# A Minibinder Against a Thioesterase Domain

Target: MPSWGNILKRIEKGEMEKAPPHVTALNLYAGKLTVLEPGRIRYDWPVDPAYMNPVAVFGGYLATLADQTCSFALMTMLKDDQNFTTVDLQMHFFRPVTEGVLACEGHVLNVSKTQAYVEAVFTNGDGKLALKARAVERIIPA

Starting binder: SDISEELFERFVRFLFPGYDLEFYRNDDDNDELGIVAAAVVRDRDDGVPVFLALLRRNENGEREVEIFPFSS

The two are predicted to dock like this:
Amino acid sequence: MPSWGNILKRIEKGEMEKAPPHVTALNLYAGKLTVLEPGRIRYDWPVDPAYMNPVAVFGGYLATLADQTCSFALMTMLKDDQNFTTVDLQMHFFRPVTEGVLACEGHVLNVSKTQAYVEAVFTNGDGKLALKARAVERIIPA
Amino acid sequence: SDISEELFERFVRFLFPGYDLEFYRNDDDNDELGIVAAAVVRDRDDGVPVFLALLRRNENGEREVEIFPFSS
Repeated sequence: MPSWGNILKRIEKGEMEKAPPHVTALNLYAGKLTVLEPGRIRYDWPVDPAYMNPVAVFGGYLATLADQTCSFALMTMLKDDQNFTTVDLQMHFFRPVTEGVLACEGHVLNVSKTQAYVEAVFTNGDGKLALKARAVERIIPA
Repeated sequence: SDISEELFERFVRFLFPGYDLEFYRNDDDNDELGIVAAAVVRDRDDGVPVFLALLRRNENGEREVEIFPFSS
């Protein structure tokens, strides 16, 4: 088992090499996953000003997070020989996201042999609803 | 319920397709950093580590997943 203390110190000092451009460009690793269980996830995303216009986090980026949140929730319900692709994603925005930590919750509503329905609910740090998303996923062989 | 090592590993595989992954599970209950499990994510072509994913306990004893990029 490597010395995790030494590894963490090197990360903090920036002594290790490059991040892959696509994961960095979409910031898909940011935040903390605080719930990961069958059909349900919670992802705490600290608001990053890089994705803001002068008013709020850009709605398209929130849709990216919602798509990913739904996908995280669904992968917990599938077997290793199953994959999926998103065939529909609907967004309803209720309040701006401007600061603090956004609670991104995903939960599977239903899984059939060939389709899944997944919901994402994002809550601002003040406890108020920011958005809801609904995804339809087609289940396919891996 | 707490995040299982199995779901942590599945999450990492899902997030980093096409990378070489090394998984570790820590059986040291007294680990002072709270590390339960880890994954080193490597570029498939050159083997350079690009991310470290940690499953670790926070100050309240609850498990969280956090991912750290390697940067130059």

The target is a thioesterase domain-containing protein from Alphaproteobacteria. The 72-residue binder lays its first helix against a hydrophobic patch formed by target Leu33, Leu36, Phe72 and Met75, while its fourth strand runs alongside target Lys32 to Thr34 and reaches Tyr29. All complexes here are computer models, and all outcomes are predictions rather than measurements.

Each step edits the parent sequence, the best design so far. Edited residues belong to the binder, and their contact partners to the target.

## 1. Leu54→Gln + Glu64→Gly

Leu54, in strand 3, has no steady contact; Glu64, in strand 4, forms a salt bridge with Lys32 and packs against Thr34. The pair is a predicted loss for binding. No reliable complex emerges, so the cause is uncertain, though glycine cannot form the bridge and may loosen the strand.

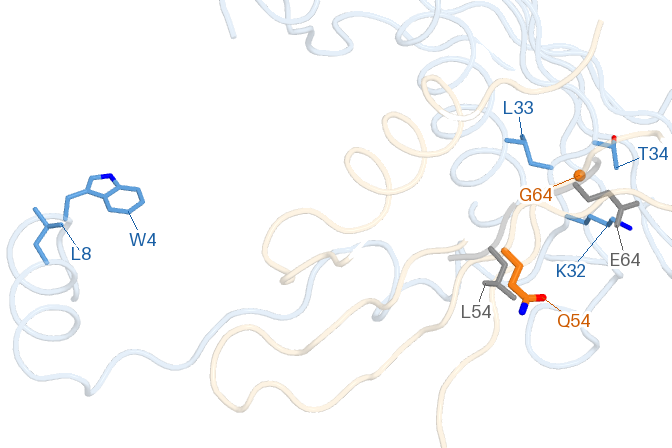
Leu54→Gln + Glu64→Gly near target Trp4, Leu8, Lys32 and Thr34, with old side chains gray, new ones orange and target residues blue. Only one of the repeated predictions is pictured each time, with dashes for its possible hydrogen bonds; the discussion ignores those that don't recur across predictions.

## 2. Leu15→Gly + Val65→Glu

Helical Leu15 touches Phe72; Val65 packs against Leu33 and shares a backbone hydrogen bond with it. The modelled hold becomes much looser. Again the placement is unreliable. Glycine may destabilize the helix, and glutamate probably suits a leucine neighbor poorly.

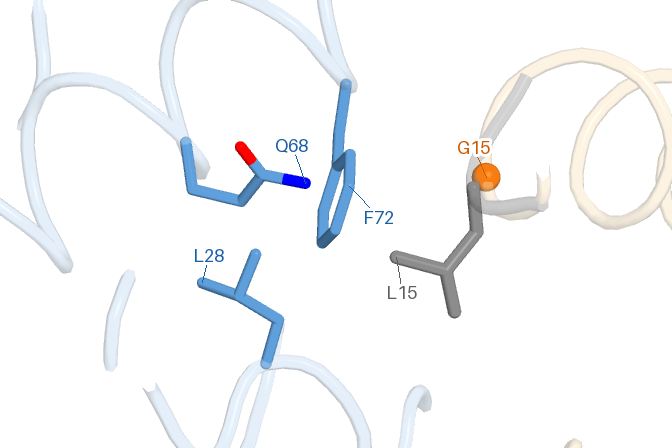
Leu15→Gly, overlaid on the parent's pose, near target Leu28, Gln68 and Phe72.

## 3. Arg10→Lys + Val40→Ile

Helical Arg10 hydrogen-bonds to the backbone of Met75 and Leu78 and pairs with Asp80; Val40, in strand 2, has no steady partner. With these edits, the binder is predicted to hold more firmly, and the variant becomes the parent sequence.

Lys10 keeps both hydrogen bonds and trades the salt bridge for packing against Met75, which its flexible hydrocarbon stem may suit. Ile40 finds no steady partner but could act within the fold, so neither edit earns sole credit.

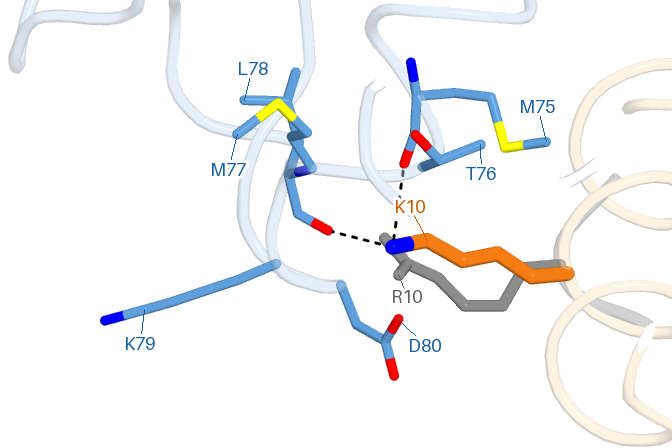
Arg10→Lys beside target Met75, Leu78 and Asp80.

## 4. Leu15→Gln + Arg25→Lys + Ile67→Leu

Leu15 now touches Val23 and Phe72, Arg25 in strand 1 has no steady contact, and Ile67 in strand 4 rests on Tyr29. Once these edits are made, the computed interaction is greatly strengthened, and all three are carried forward.

Gln15 retains only Phe72, Lys25 grazes Trp4, and Leu67 stays on Tyr29. Elsewhere, binder Ile3, Phe16 and Val50 gain target Val35, Pro20 and Ala19, respectively, while binder Phe11 loses Leu36. The benefit may come from better overall seating, but no single edit can be credited.

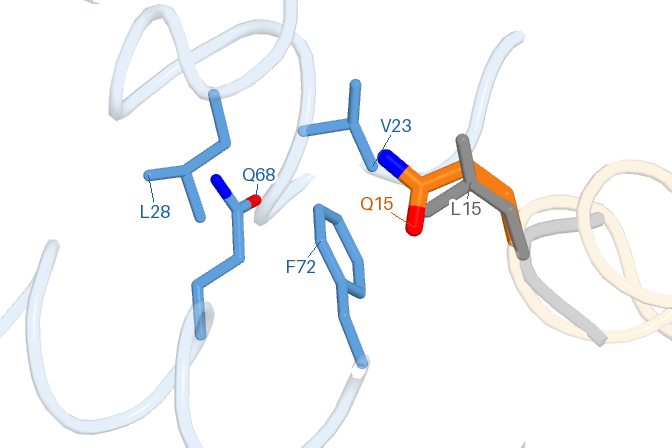
Leu15→Gln near target Val23 and Phe72, with the old binder overlaid on the new pose.

## 5. Leu67→Ile + Ser72→Asn

Leu67 rests on Tyr29, and terminal Ser72 skims Gly14. The predicted effect on binding is strongly negative. Ile67 still meets Tyr29, Asn72 has no steady partner, and binder Gln15 gains a hydrogen bond to Leu28's backbone. The three contacts gained elsewhere in step 4 disappear, hinting that leucine's shape helps seat the binder, though Asn72 may share responsibility.

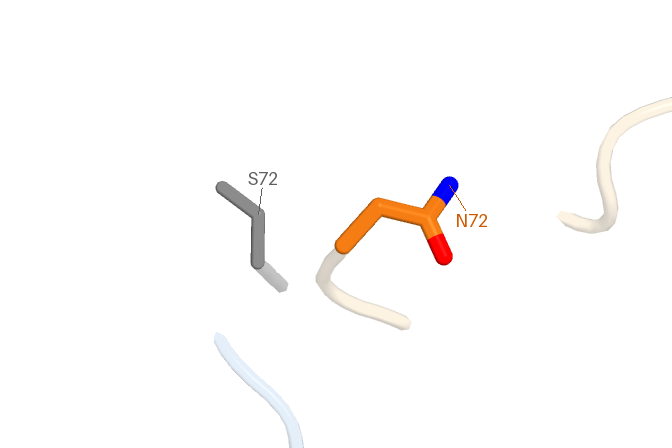
Ser72→Asn, with the old binder overlaid on the new pose and no target residue close enough to draw.

## 6. Tyr19→Lys + Glu66→Gln + Phe70→Tyr

Loop residue Tyr19 covers Lys18 to Pro20 and hydrogen-bonds to Lys18's backbone. Glu66 pairs with Lys32, while Phe70 touches Ile11 and Gly14 and bonds backbone-to-backbone with Met16. The combination is a predicted loss.

Lys19 only brushes Pro20, neutral Gln66 forfeits the salt bridge, and Tyr70 packs against Ile11 and Met16 without the backbone bond. Binder Asp46 also loses its bridge to Lys18. Weaker anchoring at several points is the likely cause.

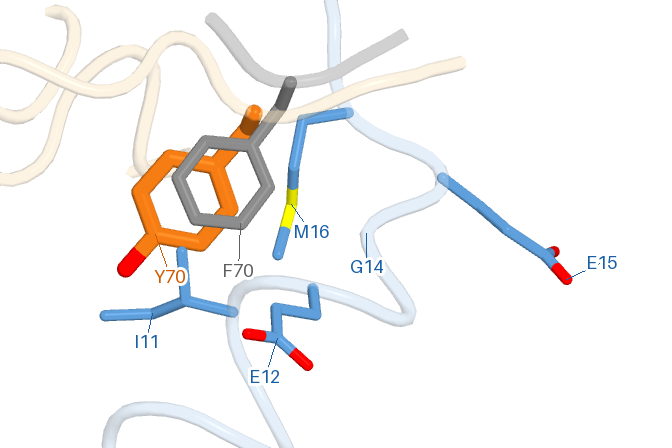
Phe70→Tyr beside target Ile11, Gly14 and Met16.

## 7. Lys10→Arg + Phe14→Met + Lys25→Arg

Lys10 engages Met75 and Leu78, helical Phe14 nestles among Ser71, Phe72, Met75 and Phe84, and Lys25 grazes Trp4. The modelled grip is much looser. Arg10 keeps the hydrogen bonds without the packing, Met14 loses Ser71, and Arg25 has no steady contact. Flexible methionine may fill this aromatic-lined site less well than a ring.

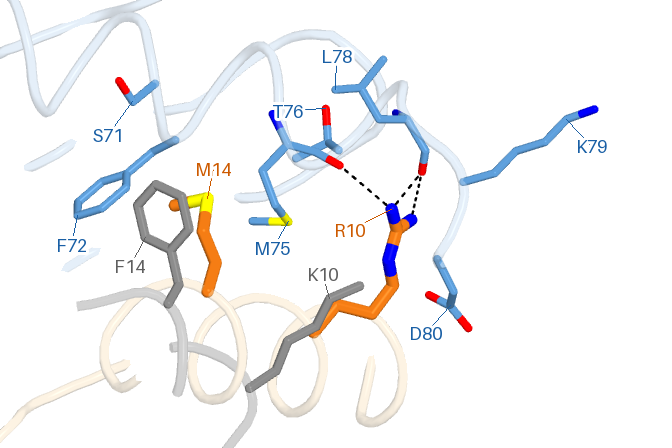
Lys10→Arg + Phe14→Met among target Ser71, Phe72, Met75 and Leu78.

## 8. Leu7→Val + Lys10→Arg + Glu66→Leu

Helical Leu7 spans Leu36, Glu37, Pro38 and Thr76; Lys10 engages Met75 and Leu78; Glu66 pairs with Lys32. With these edits, the binder is expected to hold far less firmly. Shorter Val7 reaches only Leu36, and Leu66 touches Lys32 without pairing charges. Arg10 regains Asp80, apparently too little compensation.

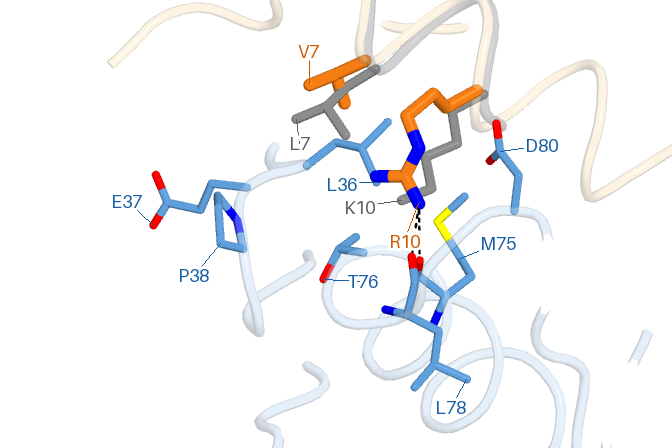
Leu7→Val + Lys10→Arg near target Leu36, Thr76 and Asp80.

## 9. Lys10→Glu + Asp27→Glu + Leu67→Phe

Lys10 bonds to the backbone of Met75 and Leu78, loop residue Asp27 has no steady partner, and Leu67 meets Tyr29. The computed interaction is severely undermined. Glu27 remains unengaged and Phe67 adds Leu33. Glu10 is the likeliest culprit: it cannot donate the hydrogen bonds and brings negative charge close to Asp80.

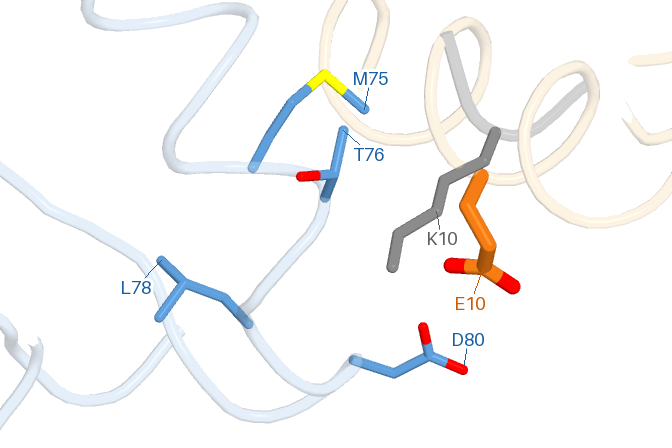
Lys10→Glu near target Met75, Leu78 and Asp80.

## 10. Val36→Ser + Val50→Gln

Val36, in strand 2, has no steady contact; Val50, in strand 3, packs against Lys18 and Ala19. The predicted effect is strongly negative. Neither replacement engages the target, and binder Pro69 and Phe70 lose Met16 and Ile11, respectively. Valine favors strands, so polar replacements may cost both packing and sheet stability.

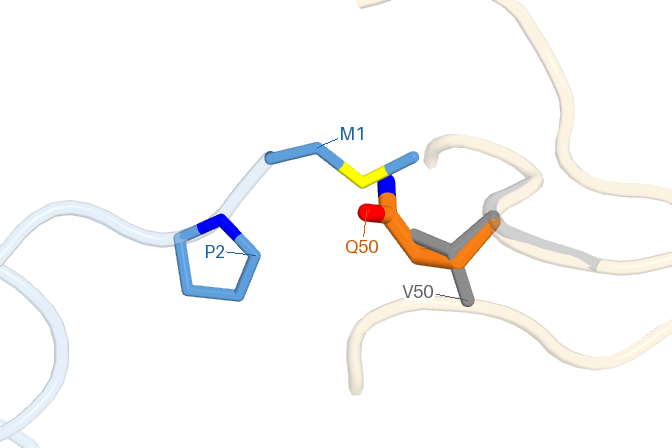
Val50→Gln with target Met1 and Pro2, the old binder overlaid on the new pose.

## 11. Phe8→Tyr + Asp46→Glu

Helical Phe8 brushes Leu36, and loop residue Asp46 pairs with Lys18. These edits amount to a large predicted loss. Both contacts survive, while others come and go elsewhere, including the loss of binder Phe51's packing against Ala19. The contacts offer no clear explanation.

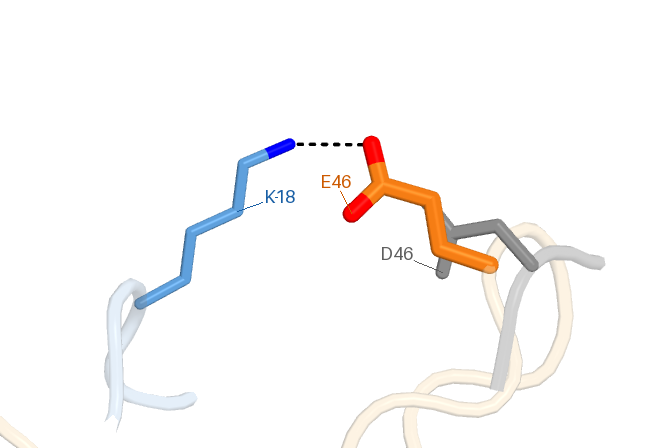
Asp46→Glu beside target Lys18.

## 12. Lys10→Gln + Phe51→Ile

Lys10 bonds to Met75 and Leu78; Phe51, in strand 3, covers Ala19, Val23, Thr24 and Tyr29. The modelled hold is far looser. Gln10 loses the Leu78 bond, and Ile51 merely skims Ala19 and Pro20. Isoleucine probably lacks the reach to replace the ring.

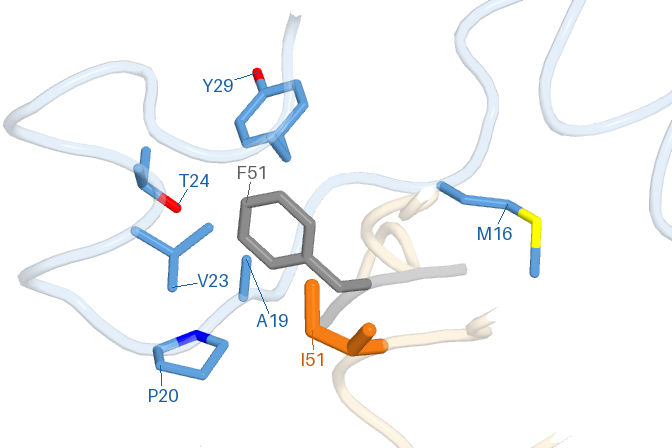
Phe51→Ile among target Ala19, Val23, Thr24 and Tyr29.

## 13. Phe14→Met + Glu64→Lys

Phe14 sits among Ser71, Phe72, Met75 and Phe84, and Glu64 pairs with Lys32. With these edits, the binder is predicted to hold much less firmly. No trustworthy pose results, but the lost ring and repulsion from Lys32 are plausible causes, consistent with steps 7 and 1.

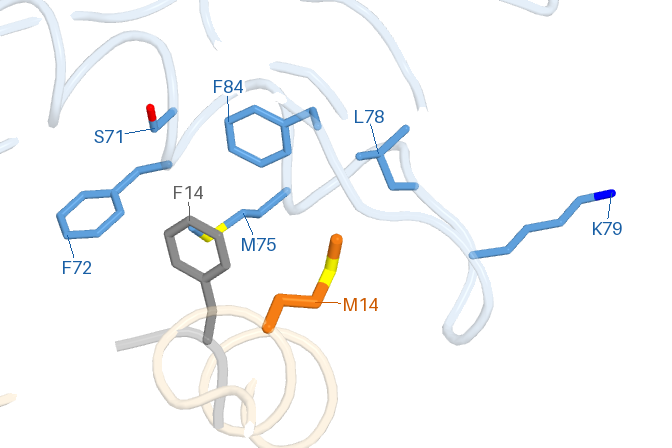
Phe14→Met near target Ser71, Phe72, Met75 and Phe84.

## 14. Arg63→Glu + Leu67→Glu + Ser72→Asp

Arg63, in strand 4, grazes Leu33 and Thr34; Leu67 rests on Tyr29; Ser72 skims Gly14. The computed interaction is badly undermined. The binder shifts: Glu63 grazes only Thr34, Asp72 has no steady partner, and Glu67 exchanges Tyr29 for a backbone bond with Gly31. A carboxylate probably suits the tyrosine ring poorly.

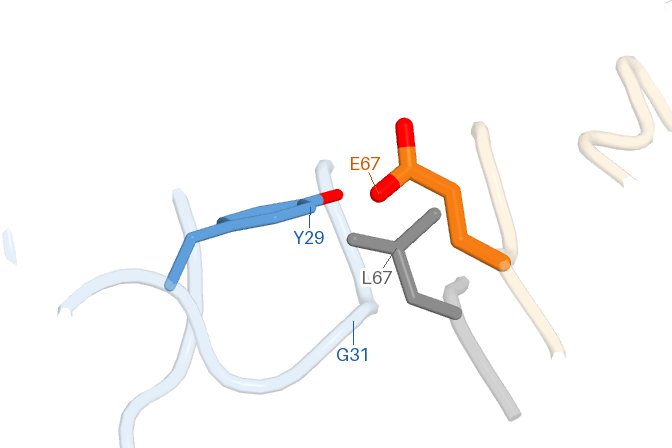
Leu67→Glu near target Tyr29 and Gly31.

## 15. Lys25→Tyr + Pro69→Ala

Lys25 grazes Trp4, and Pro69, in strand 4, touches Met16 and Tyr29. The expected effect on binding is strongly negative. Tyr25 finds no steady partner, Ala69 keeps only Tyr29, and binder Glu66 loses its bridge to Lys32. Proline's rigidity may help position the strand.

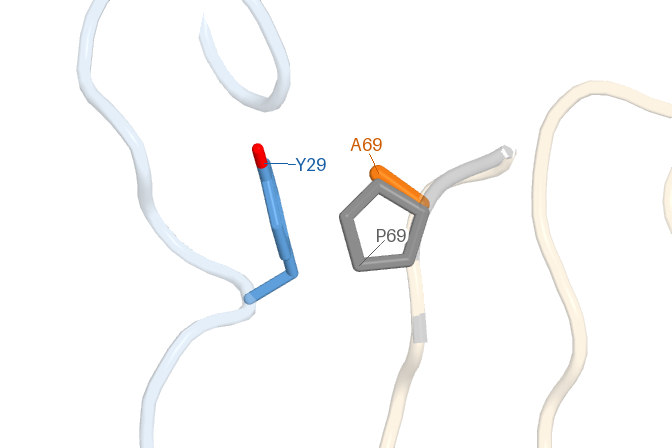
Pro69→Ala beside target Tyr29, with the old binder overlaid on the new pose.

## 16. Ile3→Phe + Asn26→Ile

Ile3, just before the helix, touches Val35 and Leu36; Asn26, in strand 1, packs against Trp4 and hydrogen-bonds to it. The pair is a large predicted loss. Phe3 adds Leu33 and Thr34, but Ile26 only brushes Trp4. The lost hydrogen bond may outweigh the extra packing, or the larger ring may fit poorly.

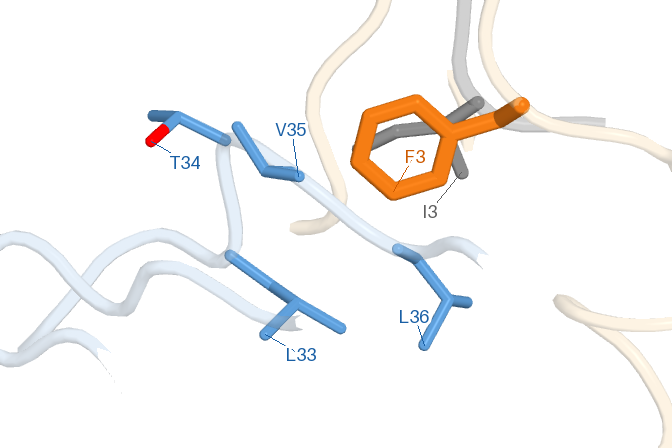
Ile3→Phe along target Leu33 to Leu36.

## 17. Phe11→Met + Asp43→Gln

Helical Phe11 packs against Leu33, Phe72 and Met75, and loop residue Asp43 touches Lys18. The modelled hold is much looser. Met11 keeps the same partners, Gln43 scarcely reaches Lys18, and binder Asp46 loses its bridge to that lysine. Poorer filling of the hydrophobic patch and less charge attraction may both contribute.

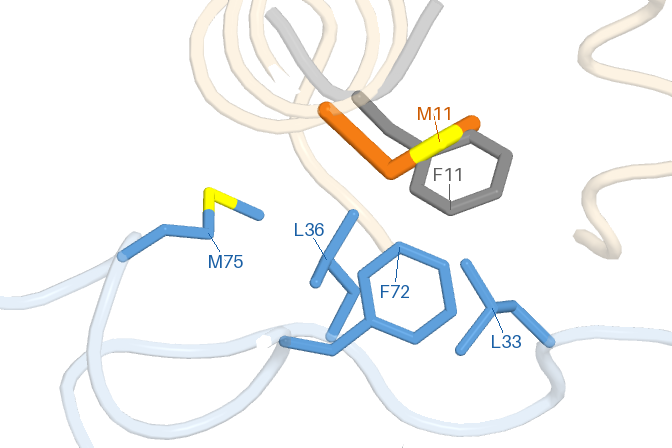
Phe11→Met among target Leu33, Phe72 and Met75.

## What the target asks of a binder

The best design comes from step 4 and carries Arg10→Lys + Leu15→Gln + Arg25→Lys + Val40→Ile + Ile67→Leu. It is predicted to bind far better than the start, with a confidently modelled interface.

Final binder: SDISEELFEKFVRFQFPGYDLEFYKNDDDNDELGIVAAAIVRDRDDGVPVFLALLRRNENGEREVELFPFSS

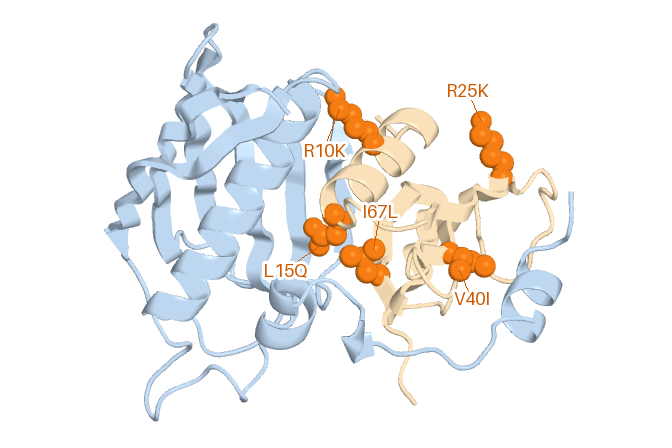
The final complex, with the target pale blue, the binder pale orange and side chains that differ from the start as orange spheres.

Because edits came in groups, individual preferences remain inferences. On the binder's helix, the predictions favor leucine at 7 and phenylalanines at 11 and 14 against the target's hydrophobic patch, with lysine at 10 bonding to the backbone of target Met75 and Leu78.

On the sheet, they favor nonpolar Val50, Phe51, Leu67 and Pro69 against the target surface spanning Met16 to Tyr29, and Val65 against target Leu33. Binder Tyr19 and Phe70 combine packing with hydrogen bonds to the target's backbone, and binder Asn26 bonds to target Trp4. Acidic side chains suit binder positions 64 and 66, facing target Lys32, and 43 and 46, facing target Lys18.

The predictions weigh against shrinking the hydrophobic anchors, replacing their rings with flexible chains, removing those acidic groups, or placing negative charge at binder positions 10, 65 or 67.